The target is a DUF4625 domain-containing protein from Fluviicola.

Target sequence: MRTFFITTILVSSLSFTACKKEKKTEEESEHEHTTALITITSPNENDTIQGDFVVTGSITGTDNLHGYQITVTNTLNDSIVYQNEVHDHLADFTINQAVAQPYTTFTPLKLEVVVALDHDGNKENKVVHFVVH

Starting minibinder: SPELAEEIVSFFERLEERGLSREFIAVLRYLLARFMENASPERRELLIRVAESILPDDPEDLDRFLRIIERIAERA

All structures and binding outcomes here are computed predictions, not measurements.

Problem: The first step makes two swaps in the binder: F24Y, where helix 2 meets target T105, and R43K, where helix 3 grazes target E45 and N46. How does it compare with the incumbent, the best design so far?

Solution: It ranks lower, so the starting design stays. Y24 still rests on T105, while K43 grazes only N46. These small differences leave the drop unexplained.

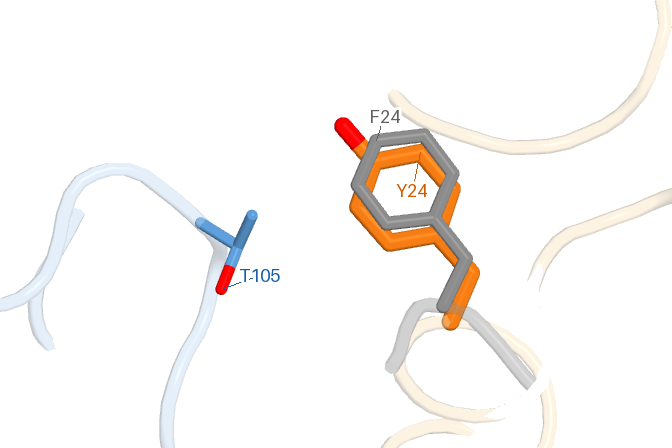
F24Y beside target T105, with the old side chain gray, the new one orange and the target blue. These views use one predicted model apiece and draw its polar contacts as dashes; the text counts only contacts that most of the models share.

Problem: On binder helix 2, L31 sits against target V131, while R34 forms a salt bridge with target E45 and leans on H129. What do L31E and R34E do?

Solution: Predicted affinity is far lower, and the binder has no reliable placement. Plausibly, one carboxylate is poorly suited to the nonpolar V131 and the other repels E45.

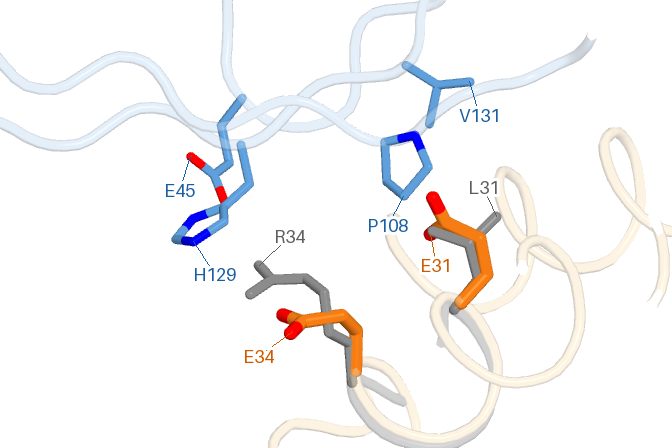
L31E and R34E overlaid on the incumbent's pose, with target E45, H129 and V131.

Problem: Binder V27 rests on target F106 and P108. What if V27I is paired with R34Y, which replaces the partner of target E45?

Solution: The pair ranks worse. I27 keeps F106 but loses P108, and Y34 hydrogen bonds to target E45 and N46 while staying against H129. Neutral hydrogen bonds may not repay the lost salt bridge, though the bulkier isoleucine could also be responsible.

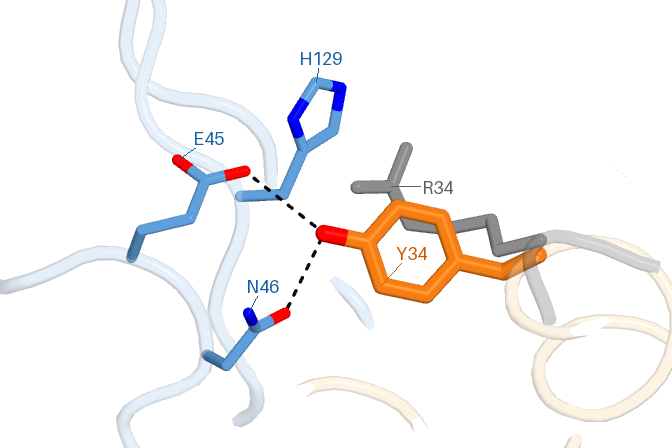
R34Y with target E45, N46 and H129.

Problem: Binder F24 touches target T105, A26 touches target L76, and V50, on helix 3, touches target F106. How do F24M, A26Q and V50K fare?

Solution: The design is far inferior by the score, and its pose is uncertain. Two small nonpolar side chains become long polar ones beside hydrophobic partners, a likely but unproven cause.

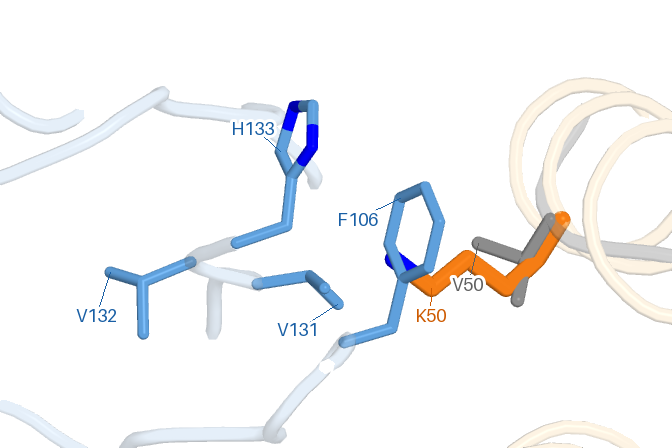
V50K overlaid on the incumbent's pose, near target F106 and V131.

Problem: L31D alters the binder's contact with target V131, and S53R its helix 3 contact with target F106. What follows?

Solution: The variant ranks far lower, with no dependable docking. Both swaps bring charge to nonpolar surface, where shedding water is probably costly.

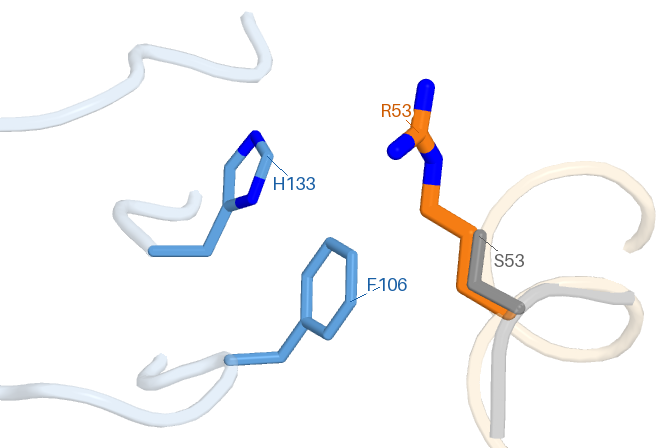
S53R overlaid on the incumbent's pose, with target F106 and H133.

Problem: Binder Y30 hydrogen bonds to target T75 and lies across T75, L76 and P108. What happens when Y30N joins F24I, beside target T105, and R34F, at the salt bridge to target E45?

Solution: Predicted affinity falls sharply, and no clear pose emerges. Asparagine probably cannot cover the same surface as tyrosine, and phenylalanine cannot pair with a carboxylate.

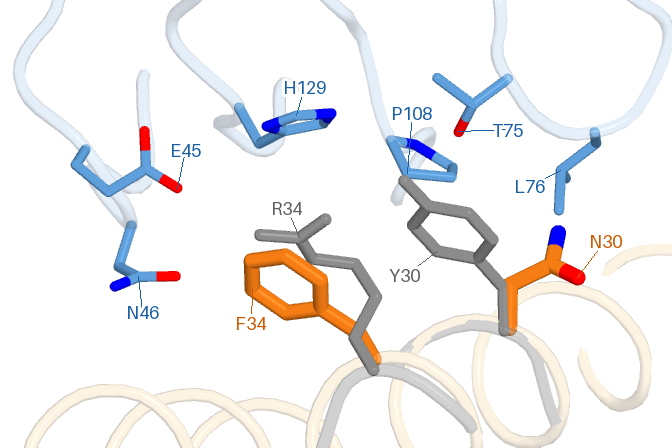
Y30N and R34F overlaid on the incumbent's pose, with target E45, T75, L76 and P108.

Problem: Binder A26 lies against target L76, and R43 just reaches target E45 and N46. Where do A26T and R43N rank?

Solution: Far worse, without a trustworthy pose. Branched threonine might crowd L76 or strain the helix, but its effect cannot be separated from that of R43N.

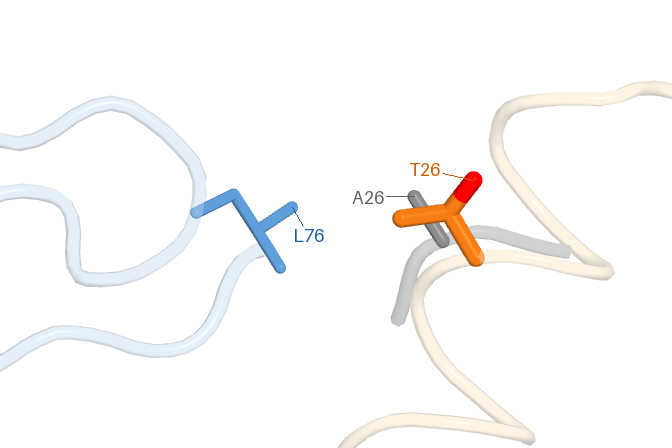
A26T beside target L76.

Problem: On binder helix 3, L46 contacts target N46 and V131, while R43 skims target E45 and N46. What comes of R43F and L46V?

Solution: This step is much inferior by the score and leaves the binding mode unresolved. Valine may be too short to span leucine's partners, and phenylalanine may suit the polar loop poorly.

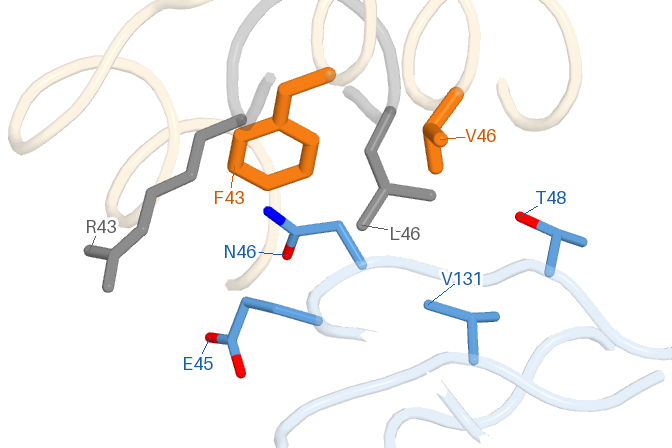
R43F and L46V with target E45, N46 and V131.

Problem: Binder R34 pairs with target E45, and E42 and R43 both brush target N46. What is the effect of R34K, E42Y and R43K?

Solution: The trio ranks far lower and cannot be placed reliably. Both lysines keep the positive charge, so charge alone does not preserve the interface here. Arginine's reach and broad hydrogen-bonding head may matter at 34, or the new tyrosine may interfere.

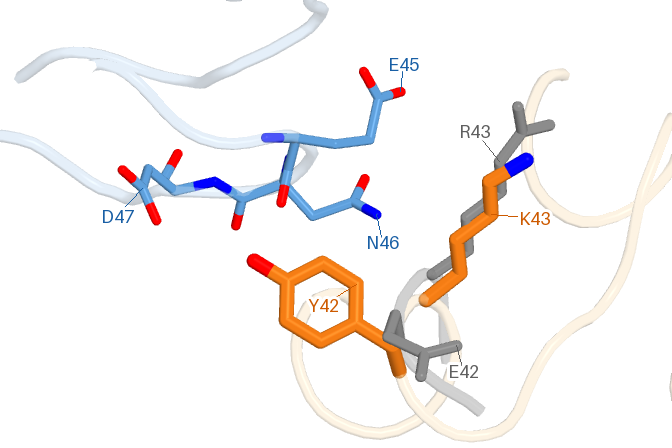
E42Y and R43K overlaid on the incumbent's pose, near target E45, N46 and D47.

Problem: Binder E23, on helix 2, only grazes target T105, while L46 sits on target N46 and V131. What do E23Y and L46I bring?

Solution: A much lower predicted affinity. Y23 reaches target L76 and hydrogen bonds to T107, and I46 keeps leucine's partners, but binder Y30 loses its hydrogen bond to target T75. The contacts do not explain so large a fall.

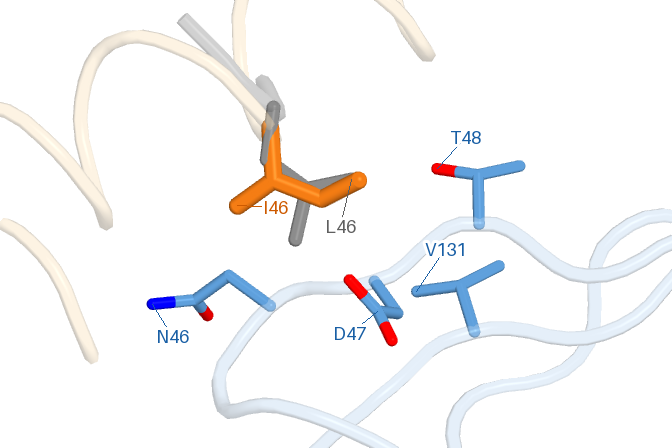
L46I with target N46, T48 and V131.

Problem: Binder E17, on helix 1, has no lasting target contact, and E42 and R43 skirt the target loop around N46. How do E17R, E42G and R43T compare?

Solution: They rank higher, and all three enter the incumbent. R17 remains away from the target, while G42 and T43 only brush N46. No new contact explains the gain, though a more positive binder might suit the target's acidic E45 and D47.

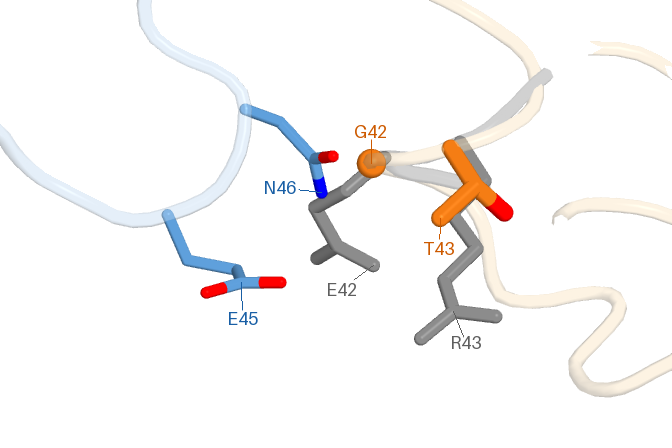
E42G and R43T near target E45 and N46.

Problem: In this incumbent, V27 touches target P108, Y30 covers target T75, L76 and P108, and R49, on helix 3, hydrogen bonds to target T48 and the backbone of N46. What about V27I, Y30R and R49K?

Solution: The result ranks far worse, with its pose in doubt. A flexible, charged arginine may be a poor substitute for the ring at 30, although all three swaps disturb contact positions.

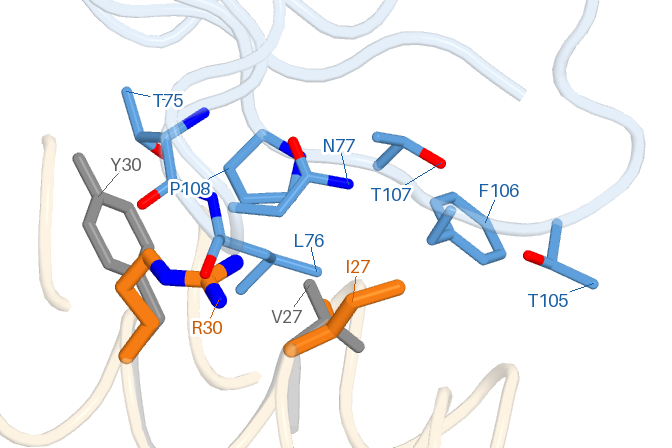
V27I and Y30R overlaid on the incumbent's pose, with target T75, L76, F106 and P108.

Problem: Y30L changes the binder residue over target T75, L76 and P108, and L46V the one over target N46 and V131. What is the outcome?

Solution: Predicted affinity is far lower, and no firm placement appears. Both replacements are hydrophobic but smaller, which suggests that shape and reach matter as well as greasiness.

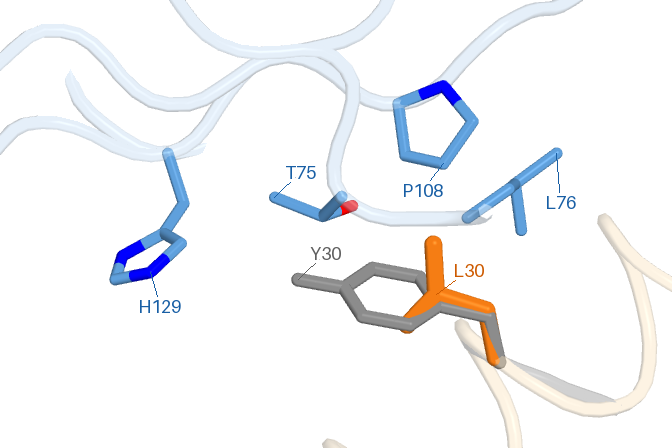
Y30L overlaid on the incumbent's pose, with target T75, L76 and P108.

Problem: Y30F removes the binder hydroxyl beside target T75, and L31H replaces the leucine against target V131. How does this pair do?

Solution: It is far inferior by the score, with no settled pose. The ring at 30 survives, so suspicion falls on either the missing hydroxyl or the polar histidine facing V131.

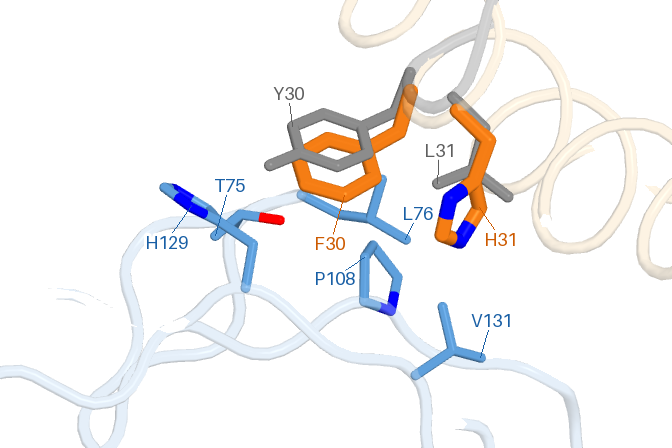
Y30F and L31H overlaid on the incumbent's pose, with target T75, P108 and V131.

Problem: Binder E23 brushes target T105, and F24 rests against it. What do E23Q and F24D change?

Solution: Predicted affinity is higher, and both swaps are carried forward. Q23 hydrogen bonds to the backbone of target F106, while D24 makes no persistent contact. Glutamine's amide can donate a hydrogen bond where glutamate cannot, which may help, and the ring at 24 appears dispensable.

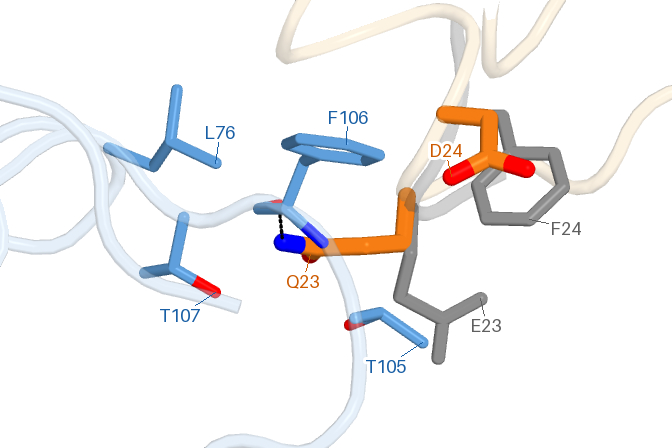
E23Q and F24D near target T105, F106 and T107.

Problem: Binder V27 now lies on target F106 and P108, and L47, on helix 3, has no regular target partner. How do V27T and L47A rank?

Solution: Better, and this design becomes the incumbent. T27 keeps both contacts and hydrogen bonds to the backbone of target F106, as Q23 ceases to. Binder V50 gains target V131, while A47 stays out of contact. Threonine offers valine's shape plus a hydroxyl, an apt fit beside an accessible backbone, but L47A may contribute too.

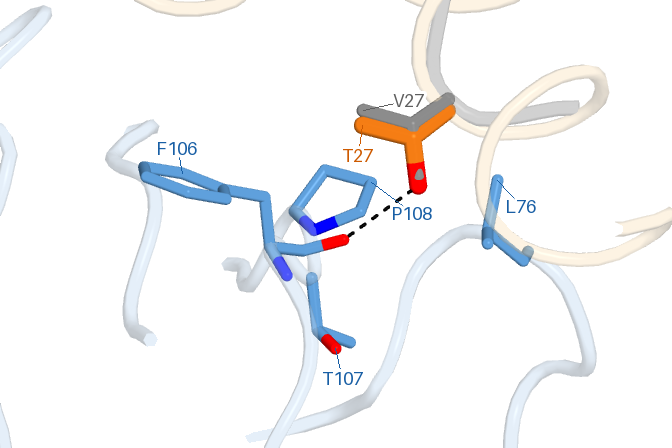
V27T with target L76, F106 and P108.

Problem: Binder R49 hydrogen bonds to target T48 and the backbone of N46, while R64 and R67, on helix 4, make no lasting contact. What follows from R49E, R64E and R67A?

Solution: The design ranks far lower and docks differently, with none of the three new residues steadily touching the target. The lost hydrogen bonds or the large shift toward negative charge could be responsible.

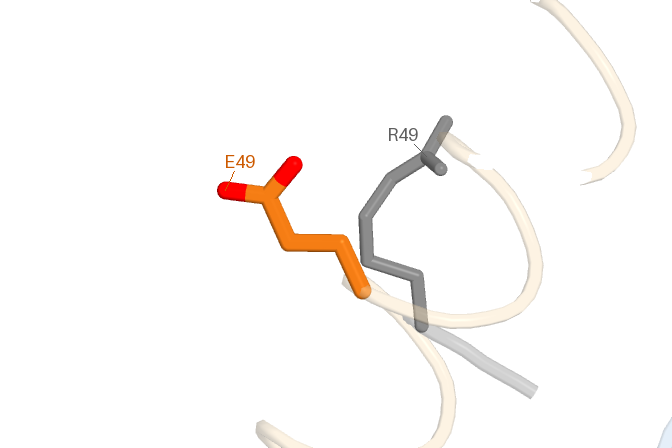
R49E with the old binder overlaid on the new pose and no target residue close enough to draw.

Problem: Binder L31 meets target V131, R34 engages target E45, N46 and H129, and T43 grazes N46. What do L31F, R34Y and T43Q yield?

Solution: A far worse rank and no convincing pose. The salt bridge is again removed, and phenylalanine may be too bulky against V131, so being hydrophobic may not be enough at 31.

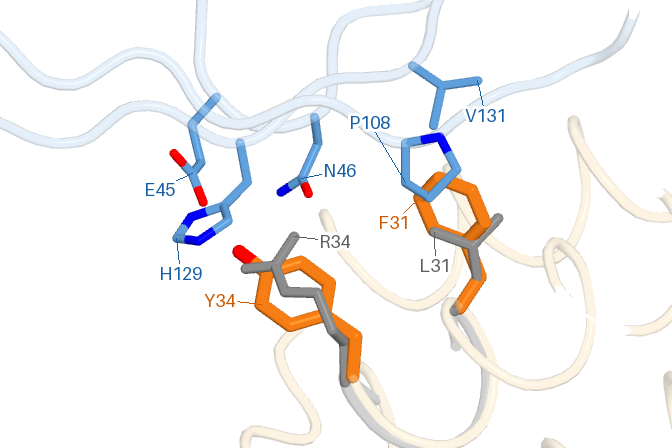
L31F and R34Y overlaid on the incumbent's pose, with target E45, H129 and V131.

Problem: Binder A39 lies in a loop without a steady target contact, R49 bonds to target N46 and T48, and S53 touches target F106. How do A39P, R49E and S53Y fare?

Solution: They rank about level with the incumbent, which stays. P39 remains out of contact, E49 only brushes T48, Y53 rests on F106, and binder V50 loses target V131. R49E therefore need not cause a large drop, though tyrosine against F106 may be offsetting a cost.

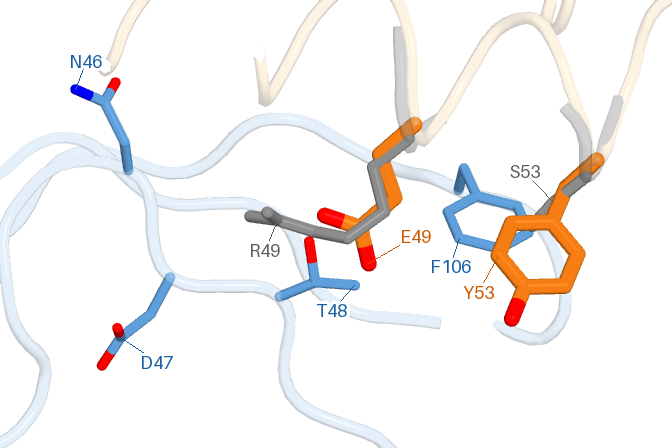
R49E and S53Y with target N46, T48 and F106.

The best design overall carries E17R, E23Q, F24D, V27T, E42G, R43T and L47A. It ranks far higher than the start, and its interface is predicted with confidence.

Final sequence: SPELAEEIVSFFERLERRGLSRQDIATLRYLLARFMENASPGTRELAIRVAESILPDDPEDLDRFLRIIERIAERA

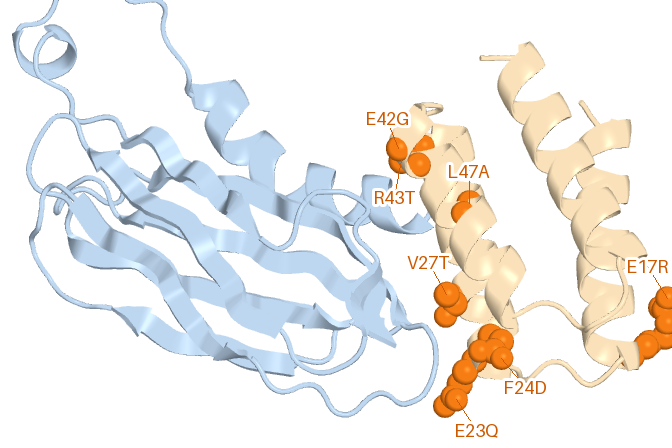
The final complex, with the target pale blue, the binder pale orange and the changed side chains as orange spheres.

The predictions favor a binder whose helices 2 and 3 cover the target's nonpolar L76, F106, P108 and V131 with closely fitted side chains. That means a small alanine at binder position 26, tyrosine at 30, leucines at 31 and 46, and V50 and I54 against target F106. Serine at 53 also meets F106, and tyrosine seems tolerated there.

For polar contacts, they favor threonine at binder position 27 to reach the backbone of target F106, and arginine at 34 to pair with target E45. Arginine at 49 bonds to target N46 and T48 but looks more replaceable. At the rim, the favored design has glutamine at 23, no ring at 24 and small residues at 42 and 43.

Since every step combines swaps, the cautions are inferences: avoid charge against the nonpolar patch, reshaping binder positions 30, 31 and 46, replacing R34, and making the binder much more negative.